Researcher: The target is a bacterial RNA polymerase sigma-70 factor, possibly a single domain: MGKEEFKRLFDTHFDAIRRYLYYRCSDTELASDVAQDLFTRIWEKQMDIDPLKDKALLYKMASDMIVSKFRRKKIEMNYAGSIVFTNDDSSVSDQVEYEELARKYSSTLVKMPEKQRTAYMMSREESLKYSEIAERLNISVKAVEKRMAGALELLRRELSI

The starting nanobody, numbered sequentially like the target, is: QVQLVETGGGLVQTGGSLRLSCKASGRTSRIFTEGWFRQAPGKERDFVAKIEVLPGATTYADSVKGRFTISRDNASNMVYLLMNNLKPEDTAVYYCAAWDLSSPYLDDPDDVAYWGQGTQVTVSS

Here is the predicted structure of the unmutated complex.
């Protein structure tokens, strides 16, 4: 793989892989480090990766690497202060009902099973269709639907809806 | 329950701009996604745009990407659709839509939990 081909692969996929790892581990530095290590490994081993056809391979490699890090170090999931984002830059942050809802939402994401949280965040934060999530994670659309149903069920229960 | 009221529709010339507003009232804590559909005469309601209340991500139909912008003011429970470079094919009744957490699909009008009454947008040649 040439330098320009590698740069294209990196520019296409690095941020998506980093966000995926963040959804799994809630640690910004770890997610960035693992994403960098993945692309460093691809370059060092001169791997032939098609940026359009091999998305699932990239996600599988990222998954294997982050799992290895979890086994060696228990990393506490901490979504409370870093997941809840709004486009609202208003000073109306003293809106009590919204702030309480946002805190409950974040705390629910933290305790959500990892597979459910990852599918939910890919759908709602990255606006991916279920077929796109299924392709990236190399699972069936029905499996994505099941994970989403579980995530929505937990959110409804915890937010009293 | 939840009421959605649209304003801002009207007549505009091709290439013009219009901003639609939707105010949500009632039990608005049940709403996690809001958006817009439109229905041209004799056609089904078609998805236009949506915004997640948390975290604020936006999605657009291909036919409006780059021309329409959806935004939300969480404090006032207002959702806006800024429509630029309007074309005659944008002529339709525009409906504000809201989803709660019972719907796993967000681009199907059958899964919308709450509808507004609609506002007419007419784009003249």
């Amino acid at each position: 793989m040439g330098k320009e081909e590698f740069k294209r692969l990196f520019d296409t996929h690095f941020d998506a892989i980093r966000r995926y790892l963040y959804y799994r581990c809630s640690d910004t530095e770890l997610a960035s480090d693992v994403a960098q290590d993945l692309f460093t490994r691809i370059w060092e081993k001169q791997m032939d990766i098609d940026p359009l056809k091999d998305k699932a391979l990239l996600y599988k490699m990222a998954s294997d690497m982050i799992v290895s890090k979890f086994r060696r170090k228990k990393i506490e999931m901490n979504y409370a202060g870093s997941i809840v984002f709004t486009n609202d830059d208003s000073s109306v942050s003293d809106q009590v009902e919204y702030e309480e809802l946002a805190r409950k939402y974040s705390s629910t994401l933290v305790k959500m099973p990892e597979k459910q949280r990852t599918a939910y965040m890919m759908s709602r934060e990255e606006s991916l269709k279920y077929s796109e999530i299924a392709e990236r994670l190399n699972i069936s659309v029905k499996a994505v639907e099941k994970r989403m149903a579980g995530a929505l069920e937990l959110l409804r229960r915890e937010l009293s809806i | 329950q939840v009421q959605l009221v649209e304003t801002g529709g009207g007549l505009v010339q091709t290439g013009g701009s219009l901003r639609l507003s939707c105010k949500a009232s009632g039990r608005t804590s049940r709403i996690f996604t809001e958006g817009w559909f439109r229905q041209a005469p004799g056609k089904e309601r078609d998805f236009v745009a949506k915004i997640e209340v948390l975290p604020g991500a936006t999605t657009y139909a291909d036919s409006v990407k780059g021309r329409f912008t959806i935004s939300r003011d969480n404090a006032s429970n207002m959702v806006y659709l800024l429509m630029n470079n309007l074309k005659p094919e944008d002529t339709a009744v525009y409906y504000c839509a809201a989803w709660d957490l019972s719907s796993p699909y967000l681009d199907d009008p059958d899964d919308v939990a709450y509808w507004g009454q609609g506002t007419q947008v007419t784009v003249s040649s």

How does it sit?

Modeller: All structures and binding outcomes here are computed predictions, not measurements. The nanobody meets a mostly helical surface. In CDR1, Phe32 rests on target Leu101, Leu159 and Ile161. In CDR2, Leu54 lies against target Tyr98 and Tyr105. CDR3 sets its own Leu101 against target Leu155 and Arg156, and Leu106 against target Arg124.

Researcher: What does L106I do?

Modeller: Predicted binding is reduced. Leucine leans on target Arg124, while the isoleucine design has no reliable placement. Branching nearer the backbone may spoil the fit.

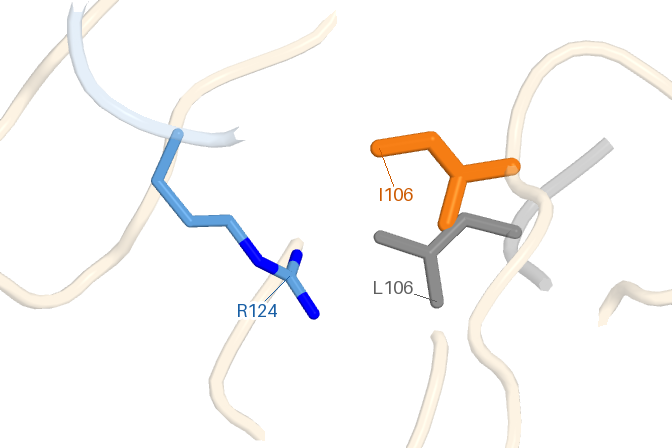
L106I beside target Arg124, with the old side chain gray, the new orange and target residues blue. Dashes in these pictures mark polar contacts in a single prediction; the discussion ignores those that don't recur across predictions.

Researcher: And S29T+L54I?

Modeller: It is a poorer predicted binder. In the parent, CDR1's Ser29 grazes target Ile161 and binder Leu54 contacts two target tyrosines. The new pose is uncertain, and the mutations' effects cannot be separated.

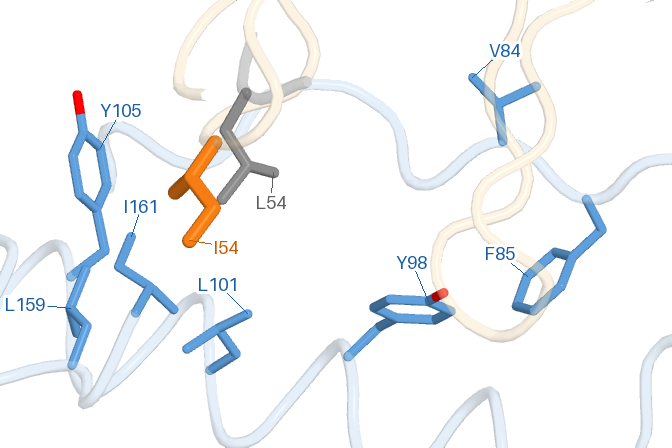
L54I with target residues including Tyr98, Leu101 and Tyr105.

Researcher: What about L101Y in CDR3?

Modeller: A predicted loss, with no dependable pose. A bulky phenol may not fit where leucine meets target Leu155 and Arg156.

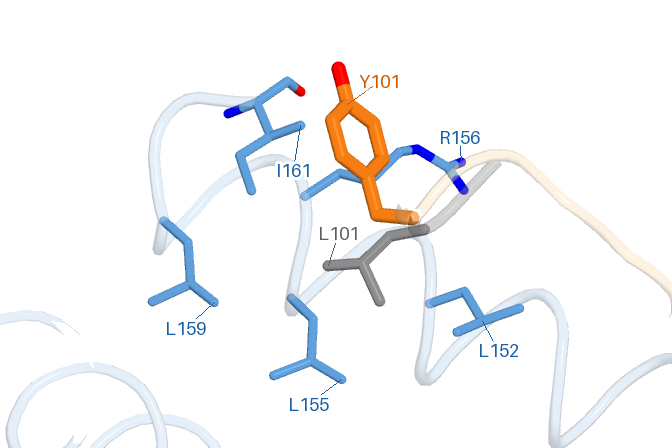
L101Y laid onto the parent's pose, near target Leu152, Leu155 and Arg156.

Researcher: How does L54F fare?

Modeller: It gives a large predicted gain and becomes the parent. The pose shifts, and phenylalanine adds target Leu101 and Ala102 while keeping both tyrosine contacts and the backbone hydrogen bond to target Tyr105. The ring probably fills this hydrophobic patch more completely.

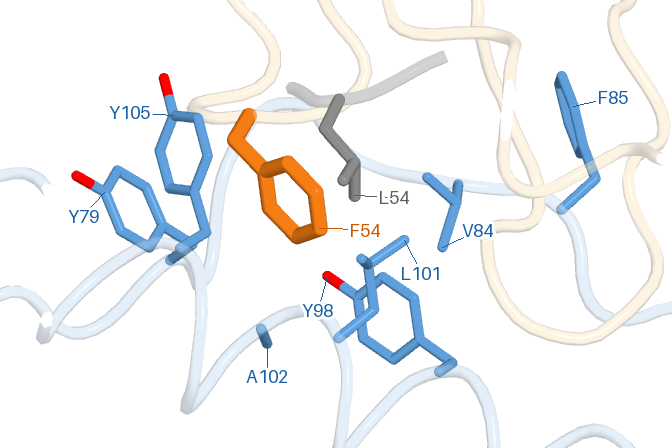
L54F among target Tyr98, Leu101, Ala102 and Tyr105.

Researcher: S102I, in CDR3?

Modeller: That design is less likely to bind, by the model. Isoleucine presses on target Arg156, which serine only brushes, but binder Leu101 loses its backbone hydrogen bond to that arginine. The added packing may not repay such losses.

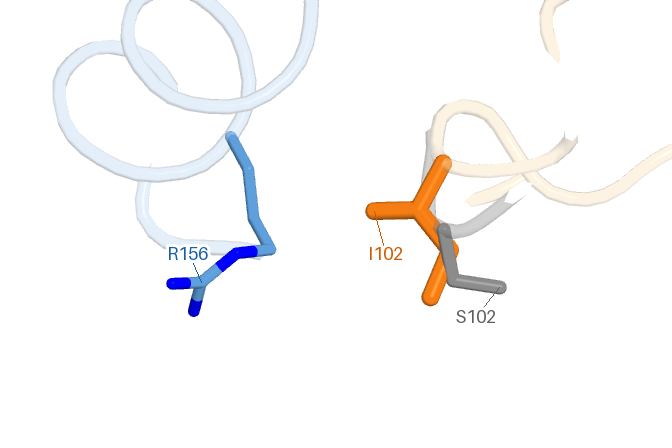
S102I beside target Arg156.

Researcher: What happens with G56K in CDR2?

Modeller: Predicted binding is reduced. Glycine skims target Ser82, and lysine merely skims target Ala80 and Val84. The pose moves, trading contacts and breaking framework Asn74's hydrogen bond to target Tyr98. Glycine's flexibility may suit this loop.

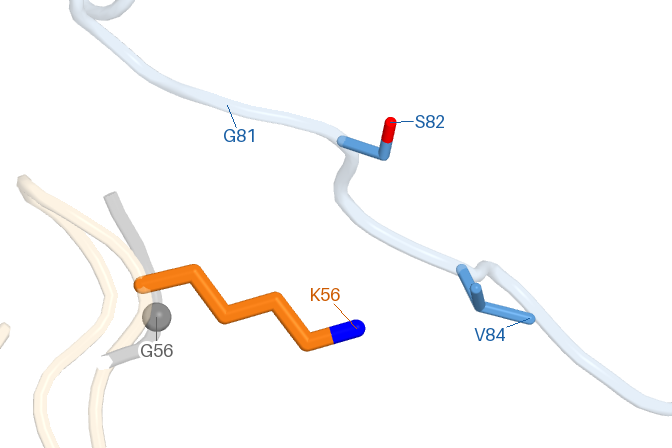
G56K near target Gly81, Ser82 and Val84.

Researcher: And L101E?

Modeller: A large predicted loss, leaving no trustworthy pose. The parent's leucine nestles against target Leu155, Arg156 and Ile161. Burying a carboxylate there is probably costly, despite the nearby arginine.

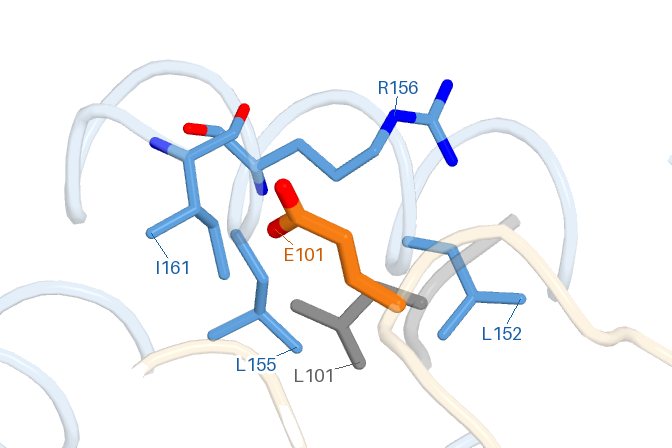
L101E laid onto the parent's pose, near target Leu155, Arg156 and Ile161.

Researcher: What about S29G+F32Y in CDR1?

Modeller: It is a much poorer predicted binder, without a clear placement. Binder Ser29 hardly engages, whereas Phe32 contacts target Leu101, Tyr105, Leu159 and Ile161. A hydroxyl may be unwelcome there, or glycine may loosen the loop.

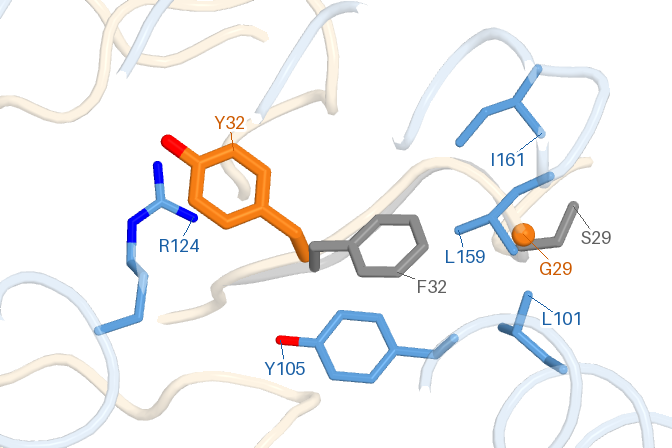
S29G+F32Y laid onto the parent's pose, near target Leu101, Tyr105, Leu159 and Ile161.

Researcher: P55T, in CDR2?

Modeller: Predicted binding is improved, and this becomes the parent. Proline rests on target Tyr79 and Glu125; threonine keeps the glutamate contact and hydrogen-bonds to it, plausibly explaining the gain. The pose also shifts, bringing a hydrogen bond between binder Lys50 and target Ser127.

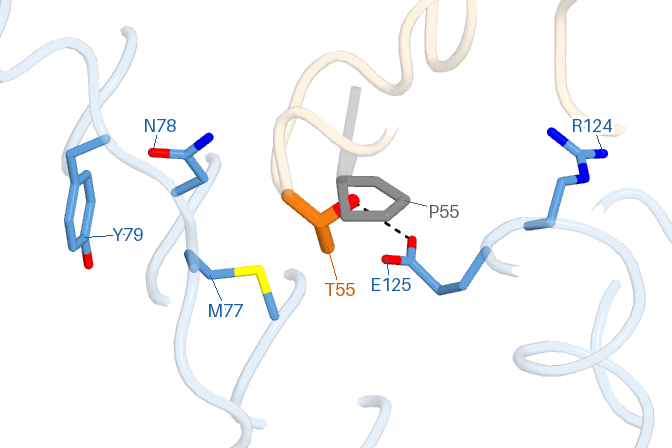
P55T near target Tyr79, Arg124 and Glu125.

Researcher: How about F54I?

Modeller: A large predicted loss, with the pose unresolved. Isoleucine probably cannot span target Tyr98, Leu101, Ala102 and Tyr105 as the ring does.

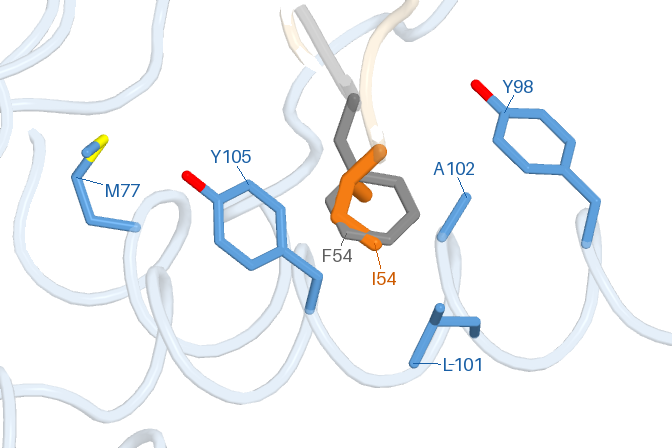
F54I with target Tyr98, Leu101, Ala102 and Tyr105.

Researcher: And F54L?

Modeller: Predicted binding is greatly reduced. Restoring leucine removes the ring from that same patch and leaves no convincing pose, suggesting that hydrophobicity needs to come with size or flatness here.

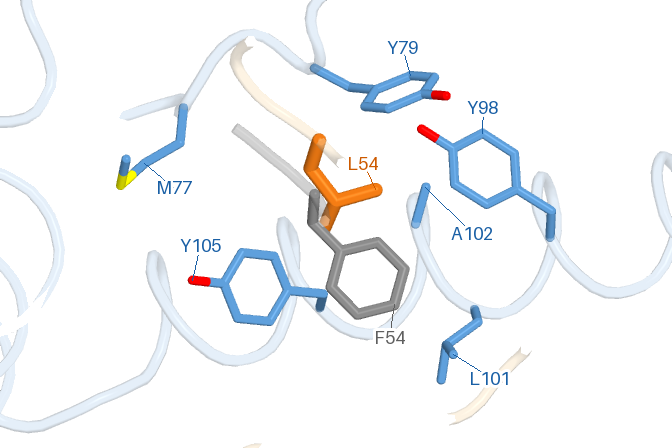
F54L with target Tyr79, Tyr98 and Tyr105.

Researcher: What does L101F+S102P do?

Modeller: The design is far less likely to bind, by the model. Phenylalanine keeps target Leu152, Leu155 and Arg156, but loses target Ile161 and the backbone bond to the arginine. Proline, replacing a barely engaged serine, reaches target Tyr105, Arg124 and Leu159 in a shifted pose. Rearrangement may outweigh those new contacts, though neither mutation is isolated.

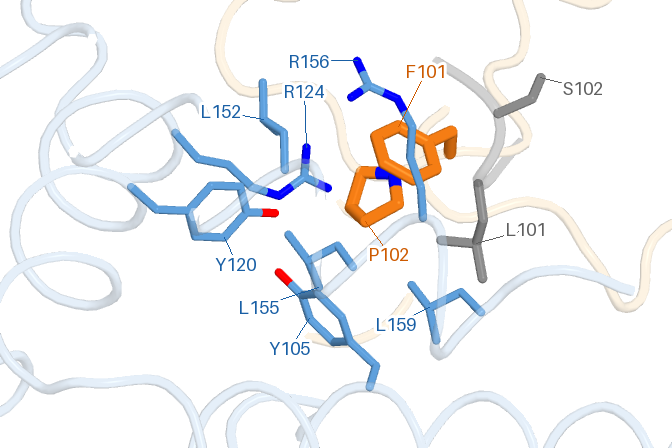
L101F+S102P with the parent laid onto the new pose, near target Tyr105, Arg124, Leu155 and Arg156.

Researcher: K50G, in CDR2?

Modeller: It is a much poorer predicted binder and cannot be placed reliably. Glycine removes the side chain that hydrogen-bonds to target Ser127, and may also destabilize the base of the loop.

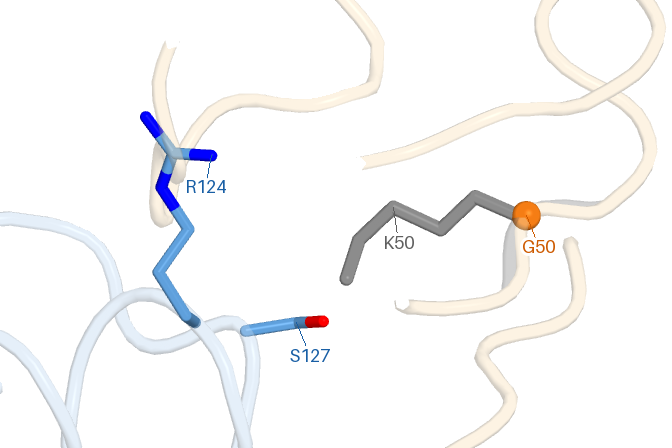
K50G laid onto the parent's pose, near target Arg124 and Ser127.

Researcher: What about F54L+L106Q?

Modeller: A large predicted loss, with no settled pose. The ring leaves its hydrophobic patch, and a polar amide replaces the leucine on target Arg124. F54L alone is very damaging, so glutamine's share is unknown.

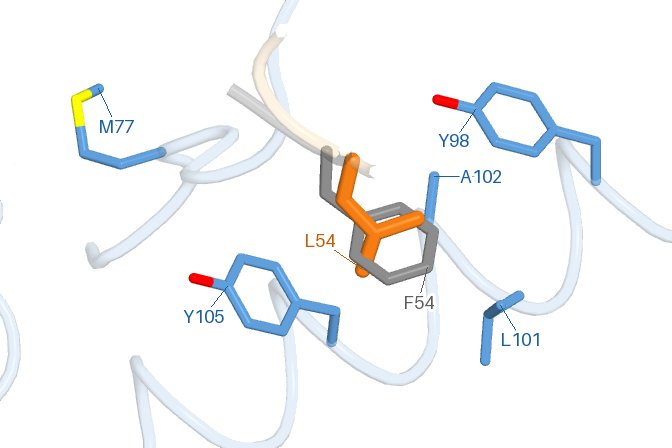
F54L near target Tyr98, Leu101, Ala102 and Tyr105.

Researcher: And S103A+D107E in CDR3?

Modeller: This is a better predicted binder and becomes the parent. Alanine keeps serine's backbone hydrogen bond to target Arg124. Aspartate only grazes target Lys129, whereas the longer glutamate touches and hydrogen-bonds to target Ser127. The pose shifts, and binder Leu101's backbone bond moves from target Arg156 to Arg124. Glutamate's reach may help, but the gain belongs to the pair.

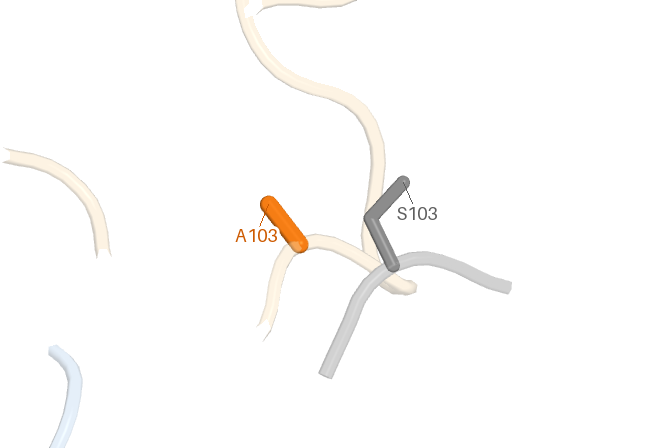
S103A, with no target residue close enough to draw.

Researcher: How does L106K fare?

Modeller: Predicted binding is reduced. Leucine's packing on target Arg124 gives way to two neighbouring positive charges. Repulsion and lost packing probably outweigh binder Glu52's new salt bridge to that arginine.

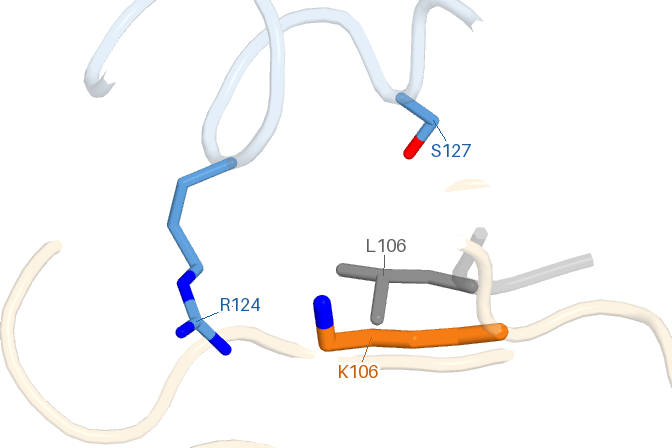
L106K near target Arg124 and Ser127.

Researcher: And T55Y+L106K?

Modeller: A predicted loss. Tyrosine gives up threonine's hydrogen bond to target Glu125, makes one to target Ser106 and spreads over target residues including Met77, Tyr79 and Leu109. Lysine again sits by target Arg124. Since L106K loses alone, tyrosine's own effect is unclear.

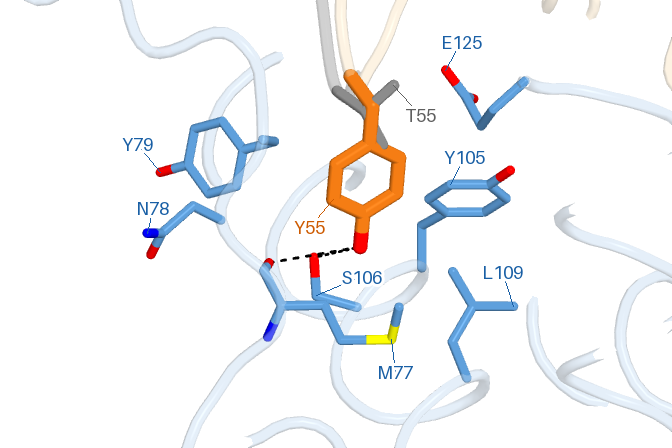
T55Y among target Met77, Tyr79, Ser106, Leu109 and Glu125.

Researcher: What about Y105L in CDR3?

Modeller: It is less likely to bind, by the model. The binder's tyrosine lies on target Leu128 and Lys129, while leucine finds no lasting contact, perhaps for lack of reach. Binder Glu107 also loses its bond to target Ser127.

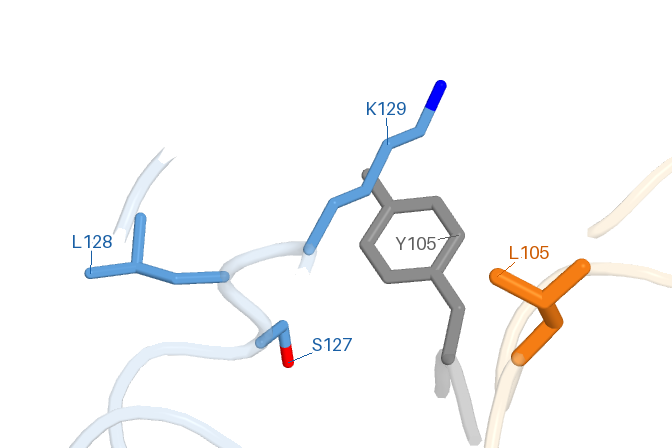
Y105L near target Ser127, Leu128 and Lys129.

Researcher: Which design comes out best?

Modeller: L54F+P55T+S103A+D107E is a far better predicted binder than the start, with a moderately confident interface. Its sequence is: QVQLVETGGGLVQTGGSLRLSCKASGRTSRIFTEGWFRQAPGKERDFVAKIEVFTGATTYADSVKGRFTISRDNASNMVYLLMNNLKPEDTAVYYCAAWDLSAPYLEDPDDVAYWGQGTQVTVSS

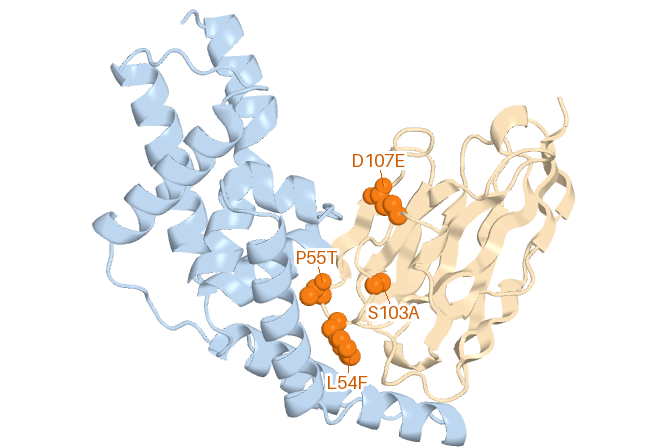
The final complex, target pale blue and binder pale orange, with side chains that differ from the start as orange spheres.

Researcher: What does this target want from a binder?

Modeller: The predictions favor hydrophobic anchors of particular shapes. The clearest is binder Phe54 on target Tyr98, Leu101, Ala102 and Tyr105. They also favor keeping binder Leu101 against target Leu152 and Leu155, binder Leu106 on target Arg124, binder Tyr105 on target Leu128 and Lys129, and probably binder Phe32 on target Leu159 and Ile161.

Around these, they favor hydrogen-bonding side chains: binder Thr55 at target Glu125, binder Lys50 by target Arg124 and Ser127, and binder Glu107, paired with Ala103, at that same serine.

On the binder, they disfavor smaller aliphatic residues at 54, tyrosine or glutamate at 101, isoleucine or lysine at 106, leucine at 105, glycine at 50, and added bulk at 56 or 102. Extra contacts at one residue do not ensure a predicted gain when others are disturbed.